# Reading a minibinder's interface with a cyanobacterial S4 domain protein

The binder covers a surface of helices, loops and strands on an RNA-binding S4 domain-containing protein from Cyanophyceae. Nonpolar side chains lie there among negatively charged glutamates.

Target sequence: MTPQDNSEKILPKTVPDTSQDSSIKLDQFLKWAGAVQTGGEAKLLIQSGEVKVNGKMETRRGRKLLEGDRISVMGERFIVKLAELKSET

Starting binder, 90 residues: SEEEVKRRNEALFKIKARWLLRAGEISARVYEELIRAIERHSGERELRRFLRGVLRDLEEIYRRLRSPRDRRGVEKLIRYVRRALREAAQ

The two are predicted to dock like this:
């Protein structure tokens, strides 16, 4: 058993974004990952050319991300893991 | 405009500093010093003067630091500011 059981935590606001179409927008991902605090900061970061998706610079804040997409932000790397936002199967 | 570019750079430097803190590359105390150093120059409207002033203050912070981790983290922000200054020299 992994250290994180799936029922003990309250996850009130993580489900709606991932259940709709199995994607998340780039600006929302940056907020959820903690890279920025607000949508305005996300927009600034993306439009300034500091973000790459799968190795390509992305300037559209509404870029849809899929499971496994690679995000580079100011030289740091993330992997999109939509399944980690789900608490039920 | 030059002032708009300056405001964008200021915001990006603050975001970079917050990133370093969240990644554990600098302490909270150093993070607060970096933010204050950037904000000291918020009133400067000329891009190059802003960048040079921030850079000078960051280099002074770096010189005073003893923690190798904090020094490496601050150096990353310094390099980021230096790149912005090189781009502004066009």
């Amino acid at each position: 058993m992994t250290p994180q059981d799936n029922s003990e935590k309250i996850l009130p606001k993580t489900v709606p974004d991932t259940s709709q179409d199995s994607s998340i927008k780039l600006d929302q991902f940056l907020k959820w990952a903690g890279a920025v605090q607000t949508g305005g900061e996300a927009k600034l970061l993306i439009q300034s050319g500091e973000v790459k998706v799968n190795g390509k610079m992305e300037t559209r804040r509404g870029r849809k991300l899929l499971e496994g997409d690679r995000i580079s932000v100011m030289g740091e790397r993330f992997i999109v893991k939509l399944a980690e936002l789900k608490s039920e199967t | 405009s030059e002032e708009e570019v300056k405001r964008r750079n200021e915001a990006l430097f603050k975001i970079k500093a917050r990133w370093l803190l969240r990644a554990g590359e600098i302490s909270a105390r150093v993070y607060e010093e970096l933010i204050r150093a950037i904000e000291r120059h918020s009133g400067e409207r000329e891009l190059r003067r802003f960048l040079r002033g921030v850079l000078r203050d960051l280099e002074e912070i770096y010189r005073r630091l003893r923690s190798p981790r904090d020094r490496r983290g601050v150096e990353k922000l310094i390099r980021y500011v230096r790149r912005a200054l090189r781009e502004a020299a066009q």

Most contacts come from the binder's first helix. Its Leu12 rests on target Leu44, Leu45 and Ser48, its Ile15 on Glu41 and Met74, and its Trp19 on Ala35, Glu76 and Phe78. Binder Arg18 forms a salt bridge with target Glu41, while Tyr80, on the fourth helix, hydrogen-bonds to target Glu50.

All structures here are computed, and each change in binding is a model's estimate, not a measurement. Every candidate makes its substitutions in the parent, the best binder so far.

## Arginine 8 to valine, arginine 22 to glutamine

Predicted binding is essentially unchanged, and the parent stays. Arg8 lies against target Leu44, and Arg22 hydrogen-bonds to the backbone of target Gly34. Their shorter replacements only graze these sites, which suggests that neither arginine is essential.

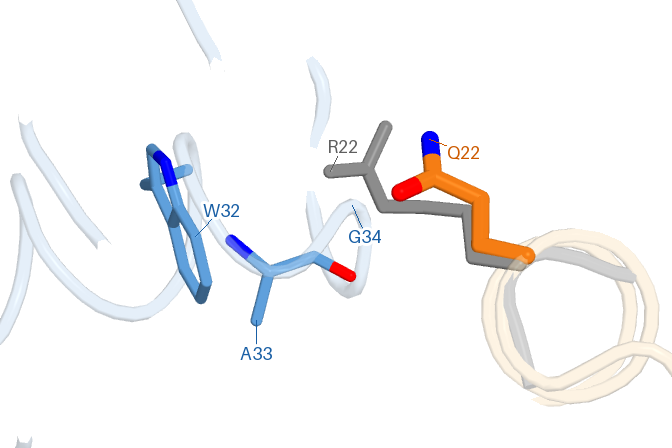
Arginine 22 to glutamine near target Trp32, Ala33 and Gly34, with the old binder laid onto the new pose; close-ups show old side chains gray, new ones orange and target residues blue. These views use one predicted model apiece and draw its polar contacts as dashes; the text goes by what most predictions agree on, which may be fewer bonds.

## Isoleucine 15 to arginine, glutamate 25 to asparagine

Computed binding goes down sharply, and the parent is kept. The model cannot place this candidate reliably. Asn25 removes a negative charge that lies near target Glu76 in the parent, which should be harmless. The likelier problem is bulky, charged Arg15 where isoleucine fits between target Glu41 and Met74.

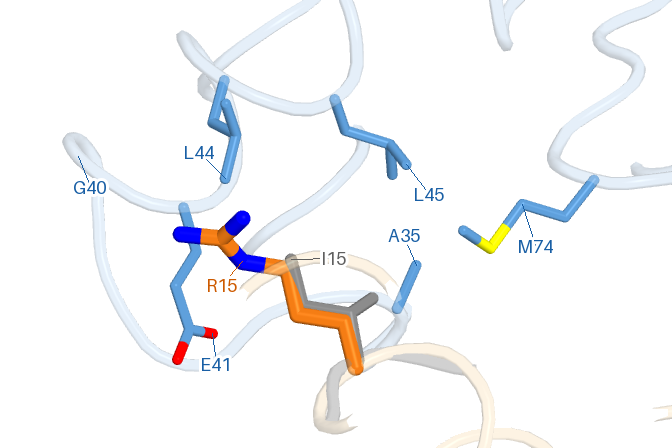
Isoleucine 15 to arginine, laid onto the parent's pose near target Glu41, Leu44, Leu45 and Met74.

## Lysine 16 to isoleucine, tyrosine 80 to methionine

This candidate scores about level with the parent and does not replace it. Ile16 loses lysine's hydrogen bond to the backbone of target Met74 but still touches that residue. Met80 gives up tyrosine's hydrogen bond to target Glu50 and lies against both Glu50 and Met74. Nonpolar contact may compensate for the lost bonds.

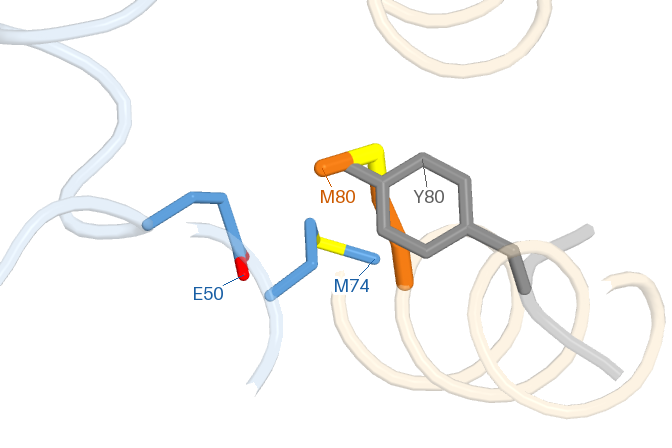
Tyrosine 80 to methionine beside target Glu50 and Met74.

## Leucine 12 to glutamine, arginine 18 to isoleucine

The pair is predicted to weaken binding and is dropped. No dependable pose emerges. Glutamine brings a polar amide to the site on target Leu44 and Leu45, and isoleucine cannot reproduce Arg18's salt bridge to target Glu41. Either could be responsible.

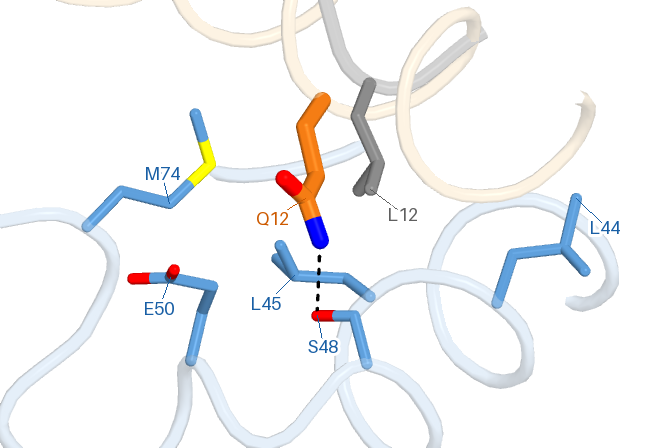
Leucine 12 to glutamine near target Leu44, Leu45 and Ser48.

## Isoleucine 15 to lysine, tyrosine 80 to lysine

By the model, this candidate is far less likely to bind, so the parent stands. Its placement is uncertain. Target Glu41 and Glu50 might seem inviting partners for lysines, but position 15 also touches target Met74, and burying a charge is costly. Losing Tyr80's ring may add to the penalty.

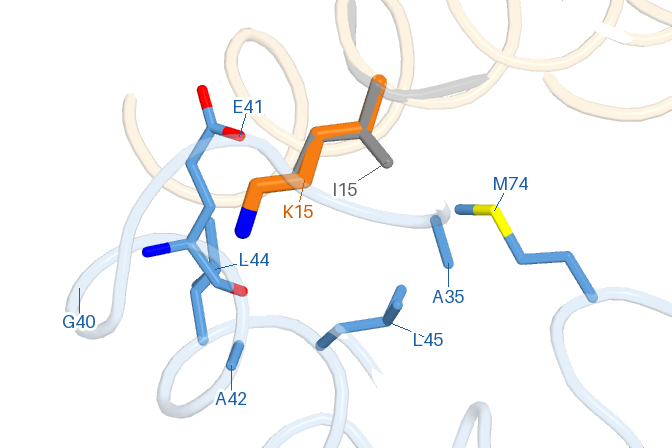
Isoleucine 15 to lysine, laid onto the parent's pose near target Glu41, Leu45 and Met74.

## Tryptophan 19 to phenylalanine, alanine 23 to arginine

Predicted binding is improved, and this candidate becomes the parent. The smaller ring of Phe19 keeps target Ala35 and Glu76 but loses Phe78. Arg23 just reaches target Glu76, whereas alanine has no steady contact. A better ring fit or a favorable charge could explain the gain, though the contacts do not settle it.

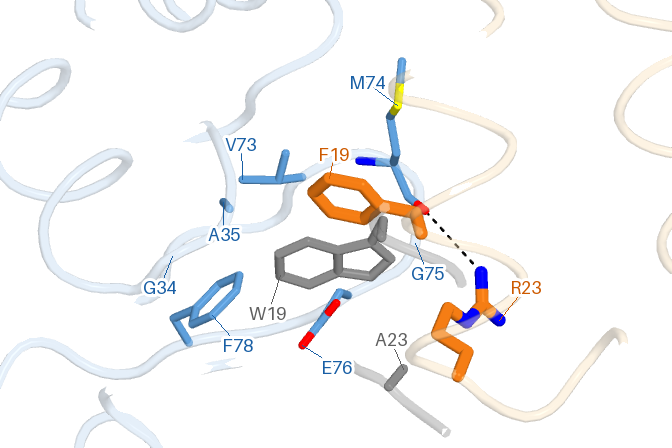
Tryptophan 19 to phenylalanine and alanine 23 to arginine near target Ala35, Glu76 and Phe78.

## Leucine 12 to alanine, arginine 18 to alanine

Computed binding drops steeply, and the candidate is set aside. The model finds no convincing pose. Alanine is too short either to cover target Leu44 and Leu45 as Leu12 does or to reach target Gln37 and Glu41 as Arg18 does. At least one of these roles appears important.

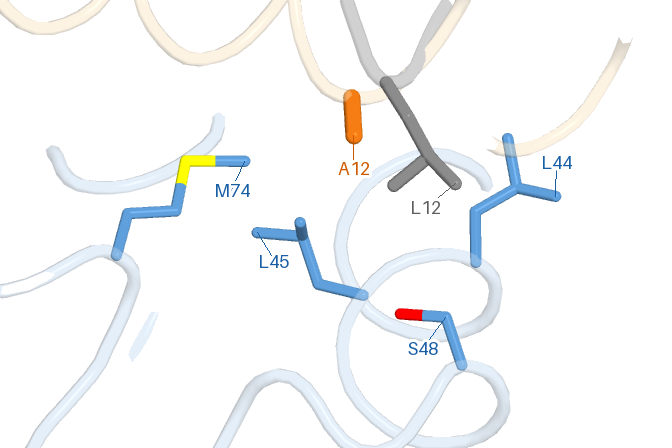
Leucine 12 to alanine near target Leu44, Leu45 and Ser48.

## Arginine 8 to histidine, leucine 12 to phenylalanine

The candidate scores below the parent, which is retained. His8 preserves the contact with target Leu44. Phe12 keeps target Leu45 but trades Leu44 and Ser48 for Glu50 and Met74, while binder Ile15 and Tyr80 lose some packing. The larger ring seems to disturb its neighbors.

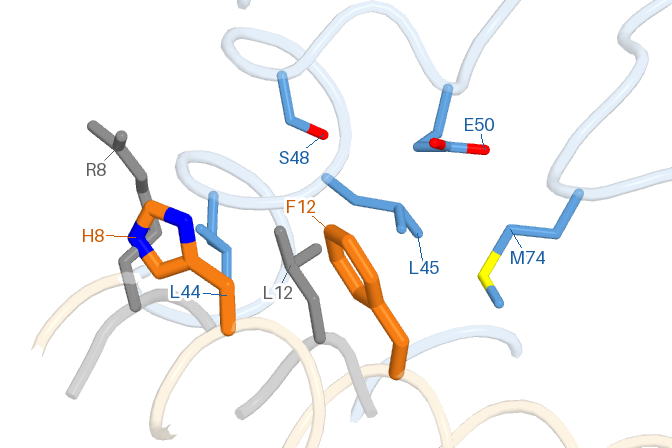
Leucine 12 to phenylalanine and arginine 8 to histidine near target Leu44, Leu45, Glu50 and Met74.

## Isoleucine 15 to alanine, phenylalanine 19 to leucine

Predicted binding is reduced, so neither substitution is kept. Ala15 still touches target Met74 but no longer Glu41, and binder Leu12 loses target Leu44. Leu19 adds target Val73 and Phe78 to phenylalanine's contacts, so touching more residues need not mean a better fit.

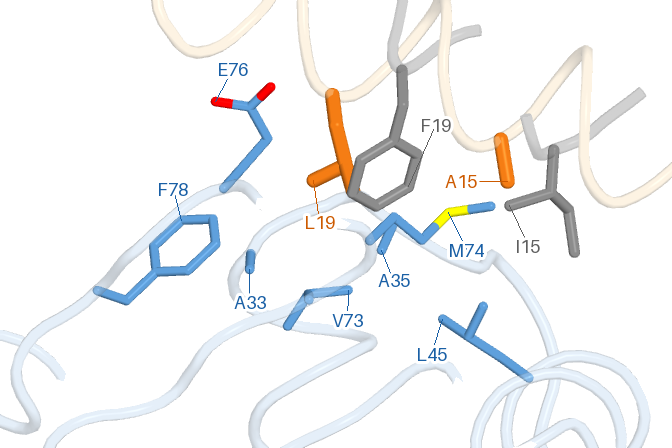
Phenylalanine 19 to leucine and isoleucine 15 to alanine near target Ala35, Val73, Met74 and Phe78.

## Lysine 16 to arginine, phenylalanine 19 to leucine

Computed binding goes down, and the parent remains. Arg16 adds a hydrogen bond to the backbone of target Met74, and Leu19 keeps target Ala35 and Glu76, but binder Leu12 again loses target Leu44. Both candidates with Leu19 fall short, hinting that this site prefers an aromatic ring.

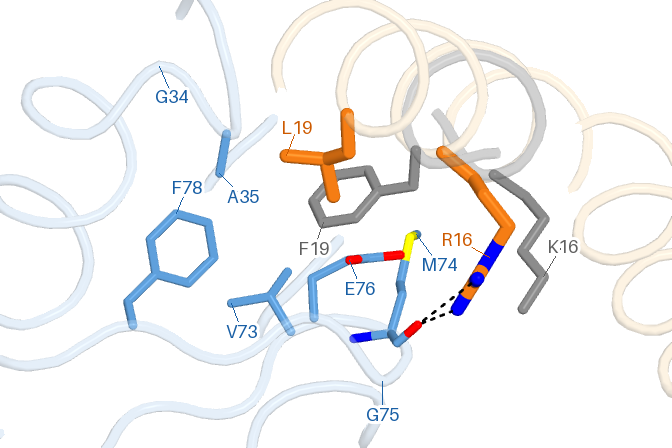
Phenylalanine 19 to leucine and lysine 16 to arginine near target Ala35, Met74 and Glu76.

## Lysine 16 to alanine, tyrosine 80 to glycine

This candidate is less likely to bind, by the model, and is not adopted. Ala16 still touches target Met74, but Gly80 loses tyrosine's contacts with target Glu50 and Met74, and the binder shifts. Glycine also tends to destabilize helices, which may contribute.

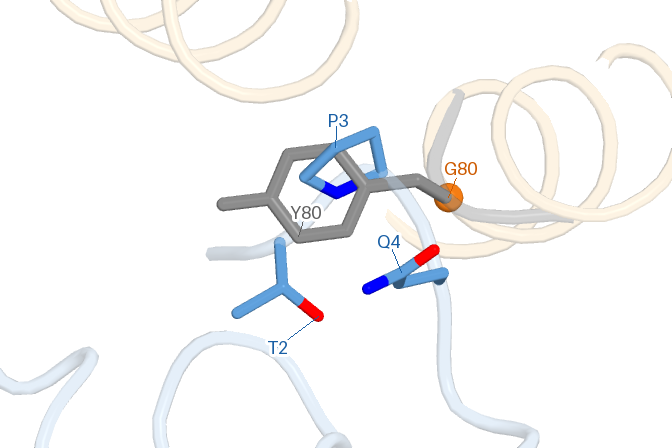
Tyrosine 80 to glycine, with the old binder laid onto the new pose and target Thr2, Pro3 and Gln4 drawn.

## Arginine 23 to glutamate, tyrosine 80 to arginine

These substitutions are predicted to weaken binding and are discarded. Glu23 sets a negative charge against target Glu76, where arginine offers a positive one. Arg80 forms a salt bridge with target Glu50 but loses tyrosine's packing on Glu50 and Met74. The bridge apparently cannot offset the other changes.

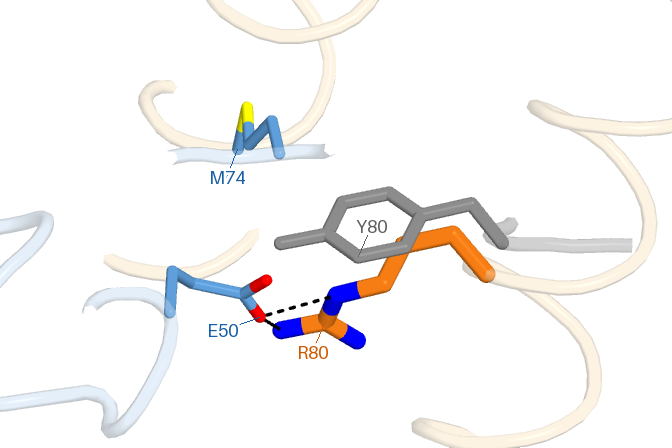
Tyrosine 80 to arginine beside target Glu50 and Met74.

## Leucine 12 to tyrosine, arginine 18 to glycine

The result scores below the parent, which carries on. Tyr12 hydrogen-bonds to target Ser48 but, like phenylalanine, leaves Leu44 for Glu50 and Met74. Gly18 gives up target Gln37 and the Glu41 salt bridge. The pose moves and binder Tyr80 loses target Glu50, perhaps crowded out by the new ring.

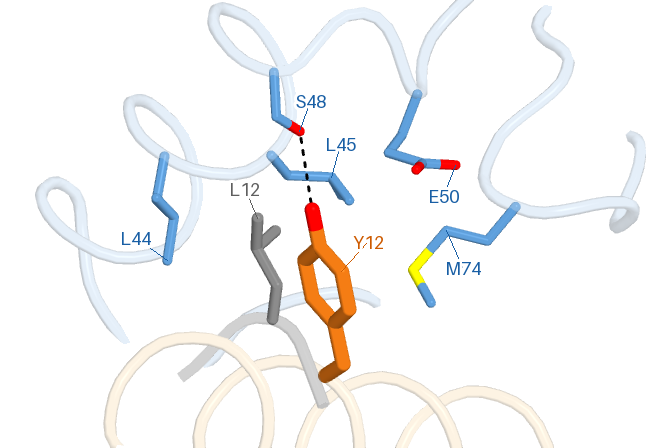
Leucine 12 to tyrosine among target Leu44, Leu45, Ser48, Glu50 and Met74.

## Arginine 8 to leucine, isoleucine 15 to methionine

Computed binding holds about steady, leaving the parent in place. Leu8 keeps target Leu44 and adds Ser48, while Met15 keeps target Glu41 but loses Met74. Position 15 seems to tolerate another sizable nonpolar side chain.

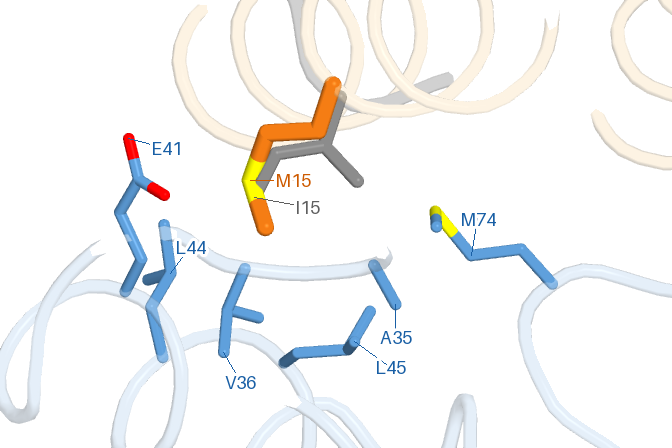
Isoleucine 15 to methionine near target Glu41, Leu45 and Met74.

## Lysine 16 to tyrosine, arginine 22 to lysine

Computed binding goes up, making this the new parent. Tyr16 lies against target Met74 as lysine does, and aromatic rings generally pair well with methionine. Lys22 only brushes target Gly34, whereas arginine loosely touches a wider patch. The ring is a plausible source of the gain, but the contacts change too little to show it.

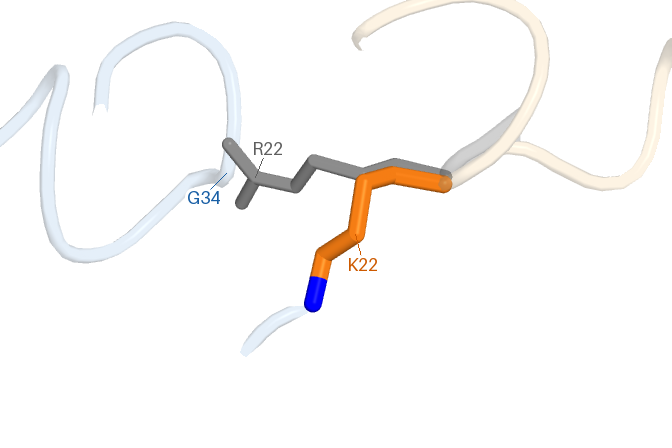
Arginine 22 to lysine near target Gly34, with the old binder laid onto the new pose.

## Tyrosine 16 to tryptophan, lysine 76 to methionine

Predicted binding is greatly reduced, and the parent is kept. Trp16 spreads beyond target Met74 onto Leu45 and Val73. On the binder's fourth helix, Met76 loses lysine's salt bridge to target Glu76, and Tyr80 loses its hydrogen bond to target Glu50. An oversized ring, the lost bridge or both may be at fault.

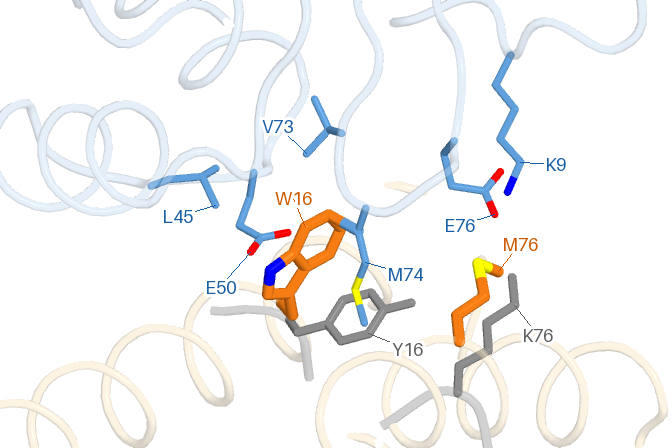
Tyrosine 16 to tryptophan and lysine 76 to methionine near target Leu45, Val73, Met74 and Glu76.

## Glutamate 25 to arginine, phenylalanine 50 to alanine

The pair is predicted to strengthen binding and is carried forward. In the binder's loop, Arg25 replaces a repulsion from target Glu76 with a salt bridge. Binder Arg23 also gains target Phe78, though Tyr80 loses its hydrogen bond to target Glu50. Position 50, on the binder's third helix, has no steady target contact before or after, so the charge reversal is the likelier cause.

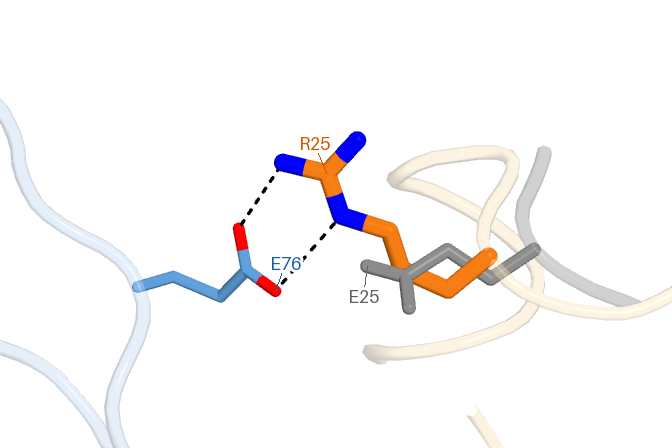
Glutamate 25 to arginine beside target Glu76.

## Arginine 48 to glutamate, lysine 76 to leucine

Predicted binding is about the same, and the parent stays. Neither binder position steadily touches the target before or after, although Tyr80 regains its hydrogen bond to target Glu50. Binder Lys76 no longer bridges to target Glu76 in this parent, which may be why it can be spared.

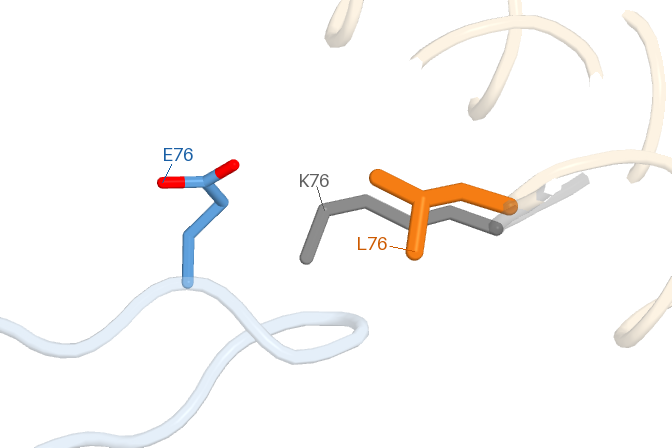
Lysine 76 to leucine, with target Glu76 drawn.

## The final design

The best design carries tyrosine 16, phenylalanine 19, lysine 22, arginine 23, arginine 25 and alanine 50 in place of the starting residues. It scores far above the start, with a confidently predicted interface.

Final binder: SEEEVKRRNEALFKIYARFLLKRGRISARVYEELIRAIERHSGERELRRALRGVLRDLEEIYRRLRSPRDRRGVEKLIRYVRRALREAAQ

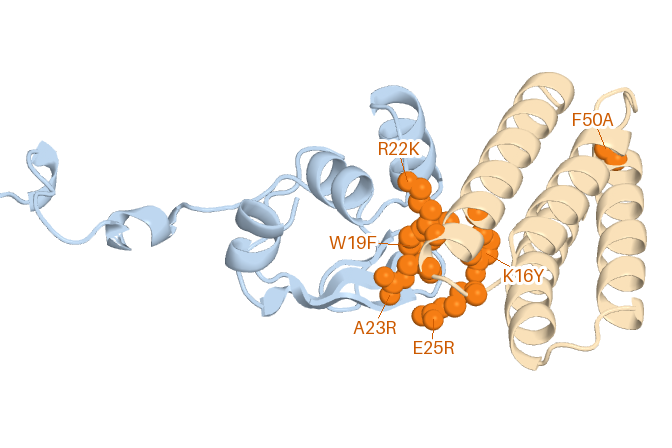
The whole final complex, with the target pale blue, the binder pale orange and side chains that differ from the start as orange spheres.

## What the target wants from a binder

Because substitutions come in pairs, these preferences are inferences. The predictions favor a nonpolar stripe along the binder's first helix: leucine at 12 on target Leu44 and Leu45, isoleucine or methionine at 15 against Glu41, tyrosine at 16 on Met74, and phenylalanine at 19 among Ala35, Val73 and Phe78. Tyrosine or methionine at 80 covers target Glu50 and Met74.

Around this stripe they favor positive charge. In the final model, binder Arg18 pairs with target Glu41, Arg23 and Arg25 with Glu76, and Arg83 with Glu50. Binder positions 8 and 22 appear more forgiving.

The predictions argue against charge at 15, replacing Leu12 and Arg18 together, aromatic rings at 12, leucine at 19, glycine or positive charge at 80, and acidic side chains facing target Glu76. Tryptophan at 16 is also suspect.